The surface covered by this antibody Fv lies on a bacterial RNA-binding protein, where a helix with exposed hydrophobic side chains runs into a loop, with charged residues along its edges. All structures and binding effects described here are predictions; nothing has been measured.

Target sequence: MQYTKTSENPIVITIKKMPISLGQFLKFADLVQDGVEAKIVILQGEVKVNDSIETRRGRKLYPKDTVVFRDKTMLLVTGTCP

Starting Fv: VH: QVQLKESGPGLVAPSQSLSITCTVSGFSLTNAIINWVRQPPGKGLEWLGMILDDGTTFYNSALKSRLSISKDNSKSQVFLKMNSLHTDDTARYYCARLFIMGKSYWGQGTTLTVSS VL: DIQMTQSPASLSASVGETVTITCRASGNINNRLAWYQQKQGKSPQLLVYYASSLADGVPSRFSGSGSGTQYSLKINSLQPEDFGSYYCQHHDPYSITFGGGTKLEIK

In silico complex, binder last:
Amino acid sequence: MQYTKTSENPIVITIKKMPISLGQFLKFADLVQDGVEAKIVILQGEVKVNDSIETRRGRKLYPKDTVVFRDKTMLLVTGTCP
Amino acid sequence: QVQLKESGPGLVAPSQSLSITCTVSGFSLTNAIINWVRQPPGKGLEWLGMILDDGTTFYNSALKSRLSISKDNSKSQVFLKMNSLHTDDTARYYCARLFIMGKSYWGQGTTLTVSS
Amino acid sequence: DIQMTQSPASLSASVGETVTITCRASGNINNRLAWYQQKQGKSPQLLVYYASSLADGVPSRFSGSGSGTQYSLKINSLQPEDFGSYYCQHHDPYSITFGGGTKLEIK
């Protein structure tokens, strides 16, 4: 298994295709209900990328980036090529 | 440096409309949410509404039939309009950039008195 | 919409005392709550964000706690400059709600 999601922090998230935008990532990881919620939580500074508050929904995420949202710390890794 | 400043008419008669301008500096409205909040004399804070980066608006449900928020990104200005004013609308009006994680930036506020 | 019930509405205490102000939400707000201090004639100033994190420059005698629907602001060893009004604030995804406020008077 290339990805193993744990019930604890940190959580390793495998993304098949990167870059992925921060807004798309929040939806992909089922952390928000829709794109409007993603935009609002990002614009209100509830999300950190690499230890800094990120307010831009279009922020591109790459392998080894970390995303913190609420009580979850997530490390992004590349999936294996299909 | 982040700053917000409200300007408005000061005194308005009942049944007329309010127009207040929030001028911002130190950040771009194209990646910010701006909130409007009011405070009647001696009373608490009341959220009125917000405008998102793309111009989408959300309003206090009790007031939304009378409110309109708009902006001009190139002028760094956000506008609050409220129709059909009552004396109960007398308050200090603030614009603010509010964050869940760590920051709040408020204007100094502008006082509106609604009186005949 | 989430309603915030803040108590007490007013409070009188002496310098050096410890006071606690509470906010109760009508539903789970997942720590999306801030505390503000407002001095007479001034704009609100952030004290605590995300329920328990202290804002920059705020004295350590202030602390926030709570989770779910119940949150508190504690002020240890009250100082004369702590007199004023206090508000909790919740960020809903589509709105913001303030508590009714607490007026703190120092004896």
């Amino acid at each position: 298994m290339q990805y193993t999601k744990t019930s604890e922090n940190p959580i390793v998230i495998t993304i098949k295709k990167m870059p992925i935008s921060l807004g798309q990532f929040l939806k992909f990881a089922d952390l928000v209900q829709d794109g409007v919620e993603a935009k609002i939580v990002i614009l209100q500074g509830e999300v950190k990328v690499n230890d800094s508050i990120e307010t831009r929904r279009g922020r591109k995420l790459y392998p080894k980036d970390t995303v913190v949202f609420r009580d979850k710390t997530m490390l992004l890794v590349t999936g294996t090529c299909p | 440096q982040v700053q917000l400043k409200e300007s408005g008419p000061g005194l308005v008669a009942p049944s007329q409309s309010l127009s207040i301008t929030c001028t911002v500096s130190g950040f771009s409205l194209t990646n910010a949410i701006i909130n409007w909040v009011r405070q009647p004399p001696g009373k608490g804070l009341e959220w009125l509404g917000m405008i998102l980066d793309d111009g989408t608006t959300f309003y206090n449900s009790a007031l939304k039939s009378r409110l309109s928020i708009s902006k001009d990104n190139s002028k760094s200005q956000v506008f609050l309009k409220m129709n059909s004013l009552h004396t109960d609308d007398t308050a200090r009006y603030y614009c603010a950039r509010l964050f869940i994680m760590g920051k709040s930036y408020w204007g100094q506020g502008t006082t509106l008195t609604v009186s005949s | 919409d989430i309603q915030m019930t803040q108590s007490p509405a007013s409070l009188s205490a002496s310098v050096g005392e410890t006071v606690t102000i509470t906010c109760r939400a009508s539903g789970n707000i997942n720590n999306r709550l801030a505390w503000y201090q407002q001095k007479q004639g001034k704009s609100p100033q952030l004290l605590v964000y995300y329920a328990s994190s202290l804002a920059d420059g705020v004295p350590s005698r202030f602390s926030g706690s709570g989770s779910g629907t119940q949150y508190s602001l504690k002020i240890n060893s009250l100082q004369p400059e702590d007199f004023g009004s206090y508000y909790c604030q919740h960020h809903d995804p589509y709105s913001i709600t303030f508590g009714g406020g607490t007026k703190l008077e120092i004896k």

Numbering runs sequentially along each chain, rather than by an antibody convention. Binder residues are marked VH or VL, and unmarked residues belong to the target.

At the start, VH Ile33, VH Leu52, VH Phe58 and VL Tyr94 cover the helix around Ile40, while VH Asp53 and VH Asp54 form salt bridges with Lys39. The backbone of VH Ile100 hydrogen-bonds to that of Gln44. Each candidate is built from the working design, the best so far, and compared with it.

The first candidate, VL Tyr50Ile in CDR-L2, leaves predicted binding about the same. The tyrosine only grazes Glu46 and Arg70, whereas the isoleucine rests against Tyr3. Nearby VL residues also reach the target's N-terminus, but VL Pro93 leaves Glu37. These changes bring no net benefit, and the tyrosine stays.

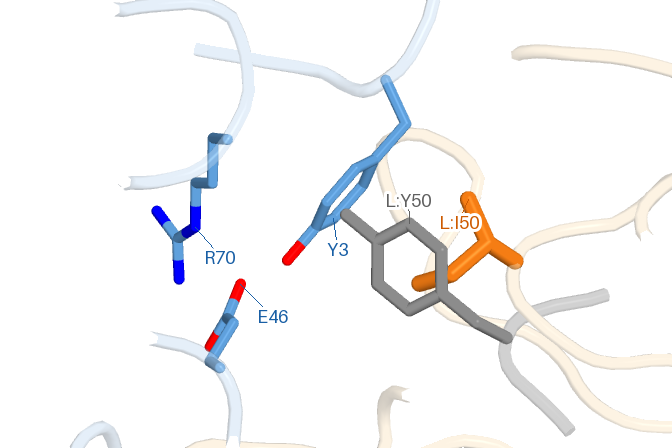
VL Tyr50Ile is shown with Tyr3, Glu46 and Arg70, with the old side chain gray, the new one orange and target residues blue. In every panel, a dashed line is a polar contact in that particular model; only those that persist from model to model count as bonds in the text.

VL Tyr94Leu, in CDR-L3, is expected to enhance affinity. The tyrosine lies against Val36 and Ile40, and the leucine keeps only Ile40. Meanwhile VH Phe99 moves from Gln44 to Gly45, Ile53 and Thr55, and VH Ile33 and VH Leu52 lose Ile40. Removing a bulky ring may let the Fv settle more comfortably on the helix. This candidate becomes the working design.

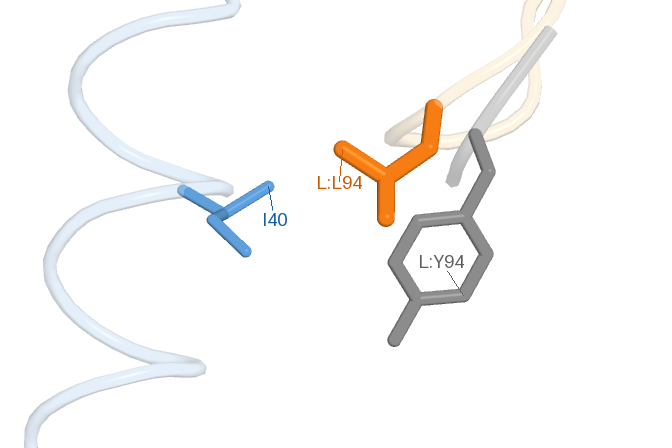
VL Tyr94Leu is shown beside Ile40, with the old binder overlaid on the new pose.

With VH Arg97Gln in CDR-H3, predicted binding hardly changes. The arginine brushes Thr55, and the glutamine has no lasting contact. The pose shifts, returning VH Phe99 to Gln44 and restoring some packing on Val36 and Ile40. The two arrangements appear comparable, and the swap is set aside.

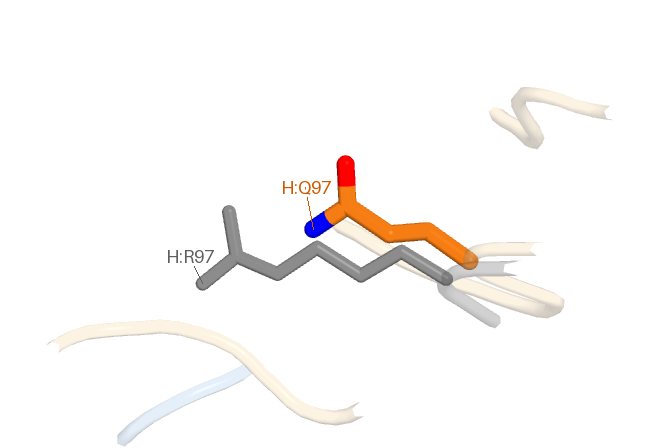
VH Arg97Gln is shown with the old binder overlaid on the new pose and no target residue near enough to draw.

Predicted binding is stronger with VH Gly102Met, also in CDR-H3. Glycine makes no stable contact, but methionine reaches Ile53 in the target's loop. VH Phe99 gives up Gly45, Ile53 and Thr55, while VH Ile33 and VH Leu52 regain Ile40. A long, flexible hydrophobic side chain plausibly allows the Fv to cover the loop and the helix together. The swap joins the working design.

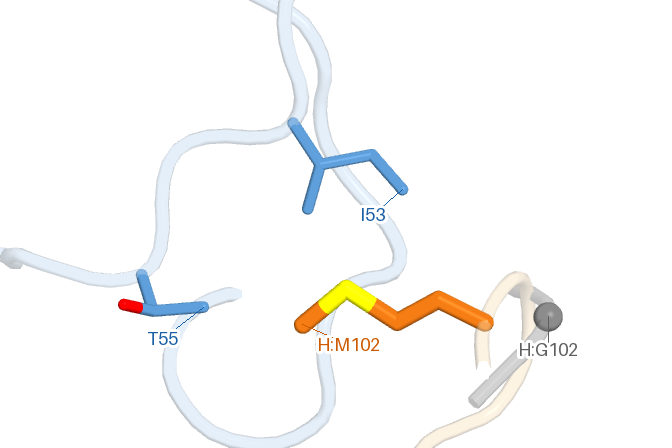
VH Gly102Met is shown with Ile53 and Thr55, with the old binder overlaid on the new pose.

The next candidate combines VH Ser104Asp in CDR-H3 with VL Ile96Arg in CDR-L3, and is expected to enhance affinity. Neither serine nor aspartate at VH 104 holds a contact with the target. At VL 96 the isoleucine is likewise unengaged, but arginine hydrogen-bonds to Gln44, whose amide suits a long hydrogen-bond donor. That bond is an attractive explanation, although neither swap is tested alone. Both are carried forward.

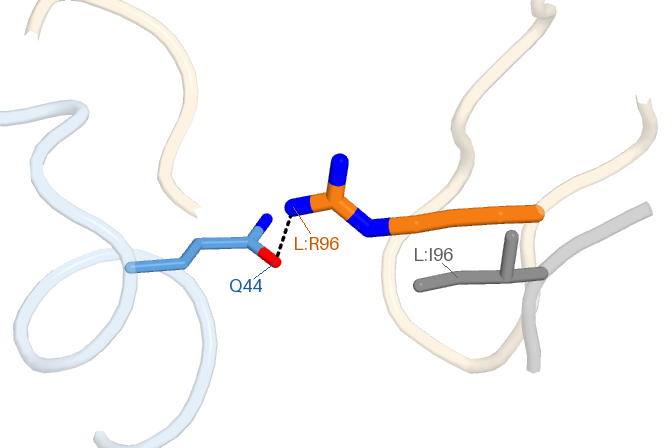
VL Ile96Arg is shown with Gln44.

VL Asp92Tyr, in CDR-L3, is expected to reduce affinity. Neither side chain touches the target consistently, so the contacts do not explain the loss. The aspartate may support the loop's shape or local charge balance, and it is retained.

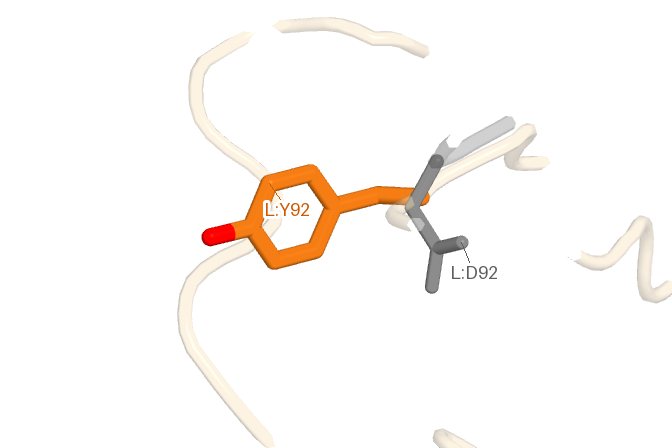
VL Asp92Tyr is shown with no target residue in drawing range.

When VH Met101Asn in CDR-H3 is paired with VL Pro93Arg in CDR-L3, predicted binding is weaker. The methionine lies across Glu46, Lys48 and Ile53, while asparagine offers only a hydrogen bond to the Gly45 backbone. The proline rests on Glu37, and arginine adds a hydrogen bond to Gln33 and salt bridges with Asp34 and Glu37. Exposed polar contacts must compete with water, and may not repay the lost packing or the proline's rigidity. The cost cannot be divided between the swaps, and neither is kept.

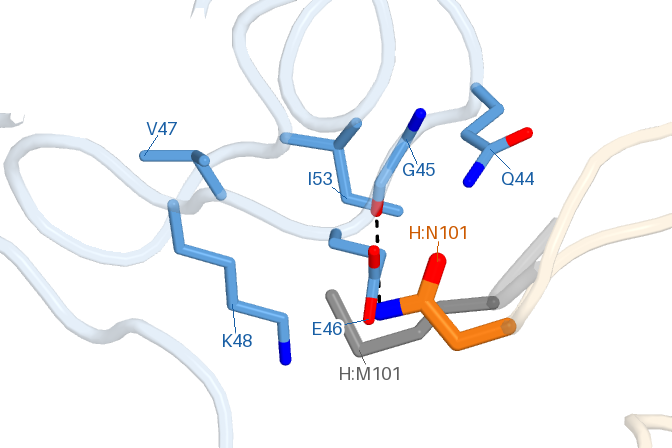
VH Met101Asn is shown with the segment from Gln44 to Lys48 and with Ile53.

VH Leu98Trp, in CDR-H3, is expected to reduce affinity sharply. Both residues make only glancing contact with Gln44, and VH Leu52 loses its hold on Lys39. So little change at the interface suggests a problem within the Fv, where the large indole may crowd its neighbors. Leucine remains.

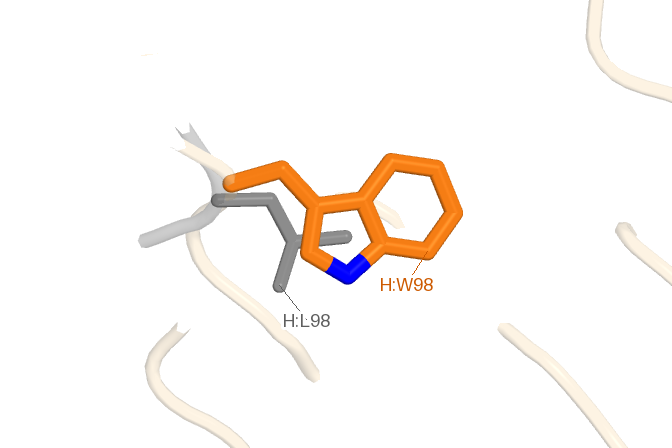
VH Leu98Trp is shown with no target residue close enough to include.

Two CDR-L1 swaps, VL Asn28Asp and VL Arg32Asn, together give weaker predicted binding. VL 28 has no stable contact in either form. VL Arg32 sits near the like-charged Arg70, and asparagine removes that apparent repulsion without forming a contact of its own. The contacts leave the loss unexplained, though the pair does make the loop more negative near Glu46. Both swaps are dropped.

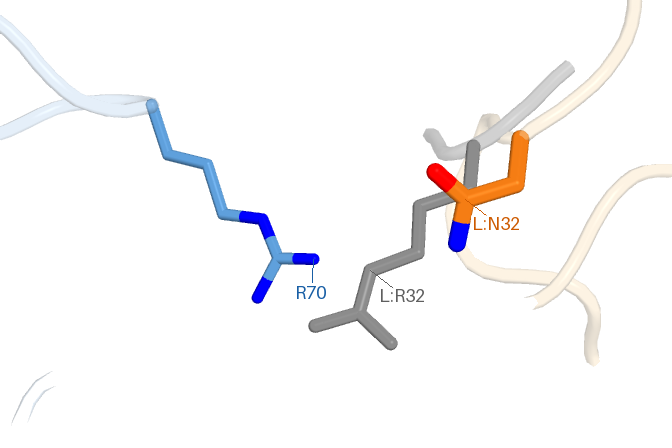
VL Arg32Asn is shown with Arg70.

For VH Leu52Phe in CDR-H2, predicted binding is much weaker. Leucine fits against Lys39 and Ile40, but phenylalanine retains only Ile40. VH Ile33 loses Ile40, VH Phe58 loses Val36, and VL Pro93 loses Glu37. The rigid ring probably disturbs the fit along the helix, and new polar links from VL Arg32 to Glu46 and VL Pro93 to Gln44 do not compensate. The working design is unchanged.

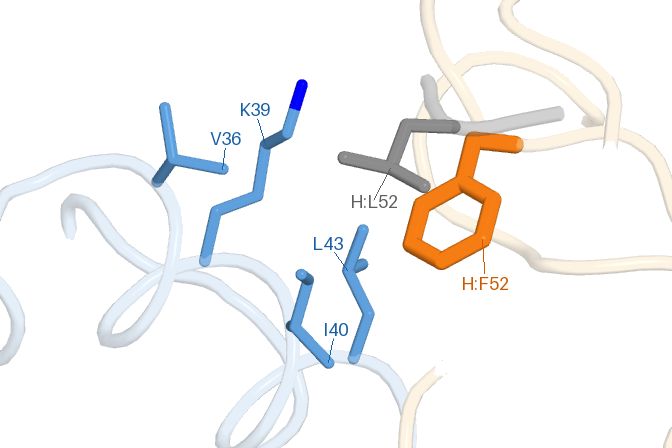
VH Leu52Phe is shown with Val36, Lys39, Ile40 and Leu43.

Combining VH Thr56Ile in CDR-H2 with VL Asp92Tyr is expected to reduce affinity. Isoleucine skims Val36 and Lys39, where threonine has no steady contact, and VL 92 still does not engage the target. Ile40 gains packing partners, but VH Asp53 packs less against Lys39 and VL Pro93 leaves Glu37. Because VL Asp92Tyr is unfavorable alone, the isoleucine need not be at fault. The pair is discarded.

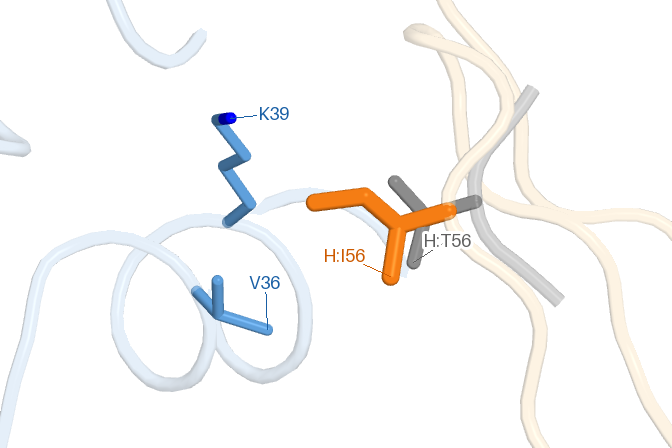
VH Thr56Ile is shown with Val36 and Lys39.

VH Gly55Asp, in CDR-H2, has no clear effect on predicted affinity. Neither residue makes a lasting target contact. Although neighboring aspartates pair with Lys39, another acid seems to add little without a partner in reach. Glycine stays.

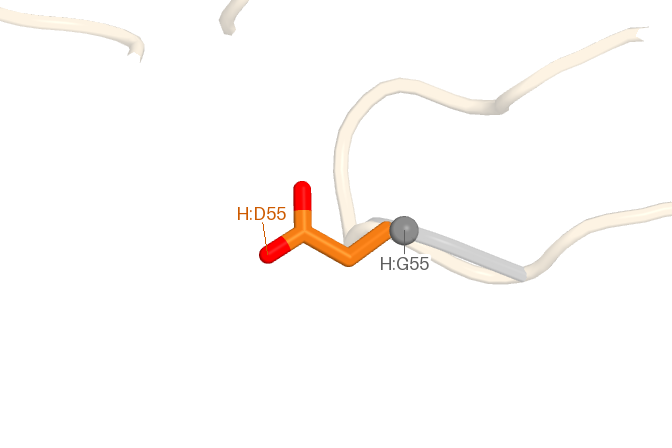
VH Gly55Asp is shown with no target residue nearby to draw.

Predicted binding is about level after VL Leu94Arg. In the current working design the leucine only grazes Val36 and Ile40. Arginine forms salt bridges with Asp34 and Glu37, while VH Leu52 loses Lys39. The charges are complementary, but the cost of shedding water and ordering a long side chain may cancel the gain. Leucine is kept.

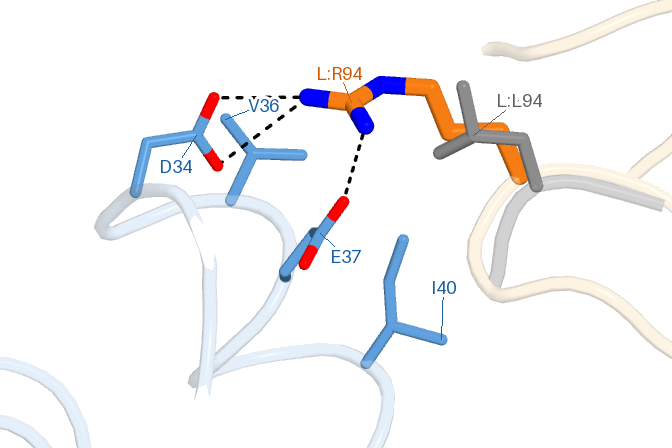
VL Leu94Arg is shown with Asp34, Val36, Glu37 and Ile40.

VH Gly55Asp together with VL Ser95Leu in CDR-L3 is expected to leave affinity essentially unchanged. Neither position engages the target before or after. Elsewhere VH Asn31 meets Arg56 and VH Phe58 meets Ile40, with no evident benefit. The swaps appear tolerated, but are not adopted.

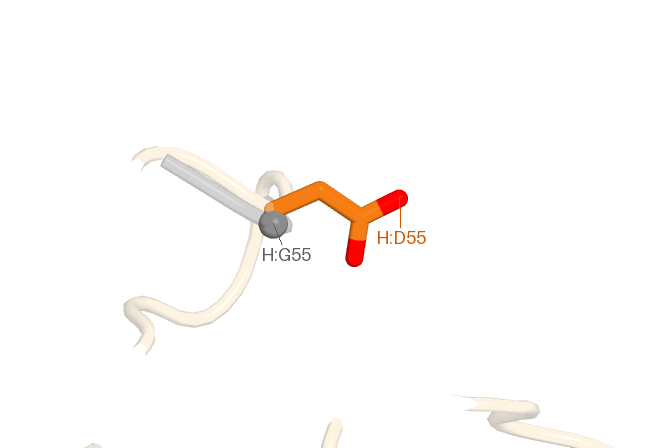
VH Gly55Asp is shown without target residues, as none lies close enough.

A candidate carrying VH Arg97Gln and VL Asp92Tyr has weaker predicted binding. Both positions lack steady contacts in either form. VH Phe58 and VL Leu94 gain Ile40, and VL Pro93 loses Glu37. Since the VH swap is neutral in an earlier working design and the VL swap is costly alone, the tyrosine is the likelier cause. Neither is carried forward.

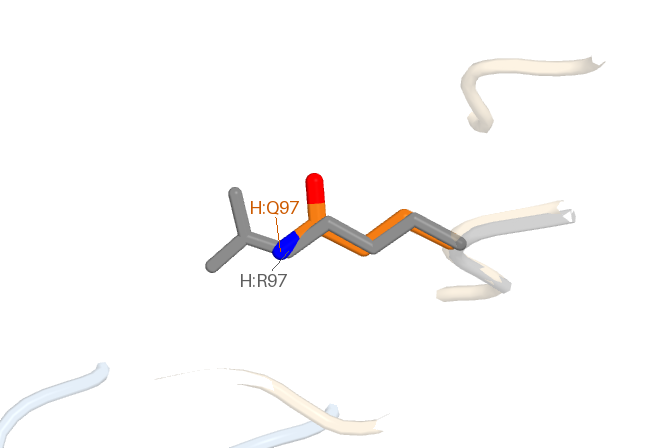
VH Arg97Gln is shown with no target residue within drawing distance.

VH Phe99Thr, in CDR-H3, is expected to reduce affinity. The phenyl ring lies against Gln44, which the short threonine scarcely reaches. VH Met102 picks up Thr55, but VH Leu52 loses Lys39. A broad side chain seems useful for covering the end of the helix, and phenylalanine remains.

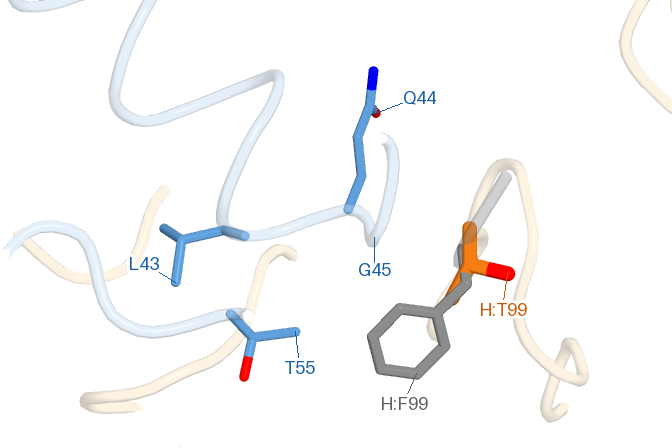
VH Phe99Thr is shown with Leu43, Gln44, Gly45 and Thr55.

With VL Pro93Asn, predicted binding is far weaker. Asparagine rests on Glu37 just as proline does, so the contacts give no reason. Proline restricts the backbone and may hold CDR-L3 in a shape suited to the target, an inference consistent with the predicted loss in the candidate containing VL Pro93Arg. The proline is retained.

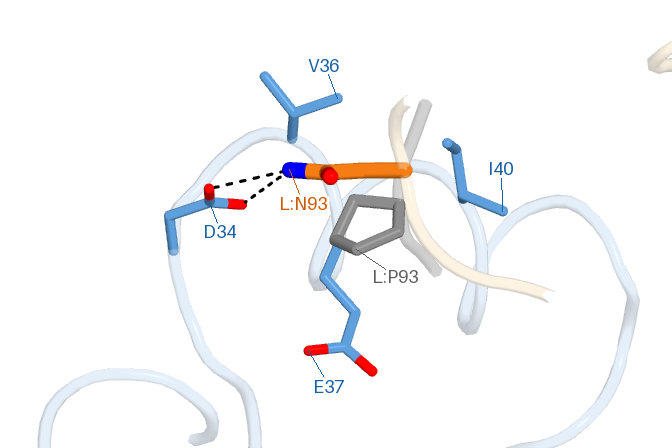
VL Pro93Asn is shown with Asp34, Val36, Glu37 and Ile40, with the old binder overlaid on the new pose.

VH Leu98Asn combined with VL Tyr50His is expected to reduce affinity greatly. VH 98 stays at the fringe of Gln44. VL Tyr50 by now packs against Glu46 and hydrogen-bonds to it, whereas the shorter histidine makes only faint contact. That loss may matter, as may putting a polar residue at a position that already appears sensitive to tryptophan. The effects cannot be separated, and both swaps are rejected.

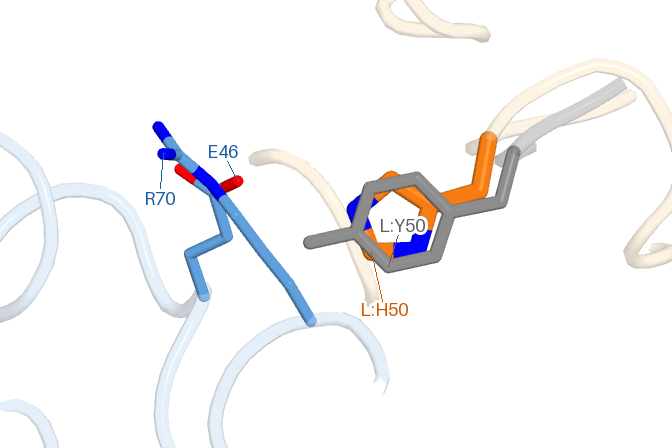
VL Tyr50His is shown with Glu46 and Arg70.

The best design overall carries VL Tyr94Leu, VH Gly102Met, VH Ser104Asp and VL Ile96Arg. Its predicted binding is much stronger than that of the starting Fv, and its interface is modelled with confidence.

Final Fv: VH: QVQLKESGPGLVAPSQSLSITCTVSGFSLTNAIINWVRQPPGKGLEWLGMILDDGTTFYNSALKSRLSISKDNSKSQVFLKMNSLHTDDTARYYCARLFIMMKDYWGQGTTLTVSS VL: DIQMTQSPASLSASVGETVTITCRASGNINNRLAWYQQKQGKSPQLLVYYASSLADGVPSRFSGSGSGTQYSLKINSLQPEDFGSYYCQHHDPLSRTFGGGTKLEIK

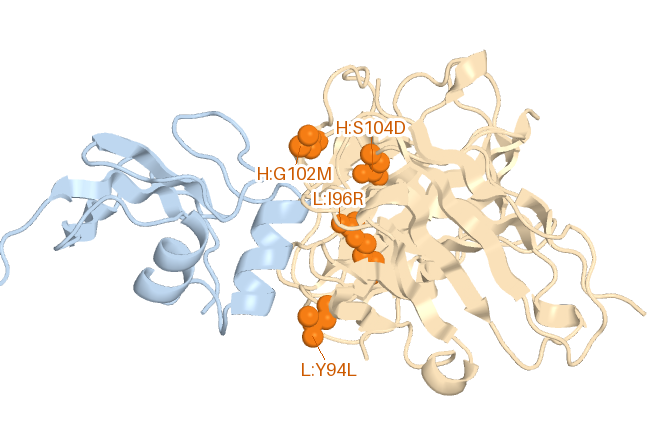
The final complex is shown with the target pale blue, the binder pale orange and the side chains that differ from the start as orange spheres.

For this target, the predictions favor close hydrophobic packing on the helix, supported by well-placed polar groups. VH Ile33, VH Leu52 and VH Phe58 cover Val36, Ile40 and Leu43, with leucine preferred to phenylalanine at VH 52. Acids at VH 53 and VH 54 pair with Lys39, and VH Asp53 also reaches Arg57. Gln44 is met by the ring of VH Phe99, the backbone of VH Ile100 and a hydrogen bond from VL Arg96, a residue favored in combination with VH Asp104. In the adjoining loop, long hydrophobic side chains at VH 101 and VH 102 cover Ile53, and VL Tyr50 supplies a hydrogen bond to Glu46.

The predictions also favor keeping VH Leu98, VL Asp92 and VL Pro93, despite their modest or absent contacts, and using leucine rather than tyrosine at VL 94, where arginine does about as well. They argue against large rings at VH 52, VH 98 and VL 92, against shrinking VH Phe99 to threonine, and against counting on extra salt bridges to Asp34 and Glu37 to strengthen binding.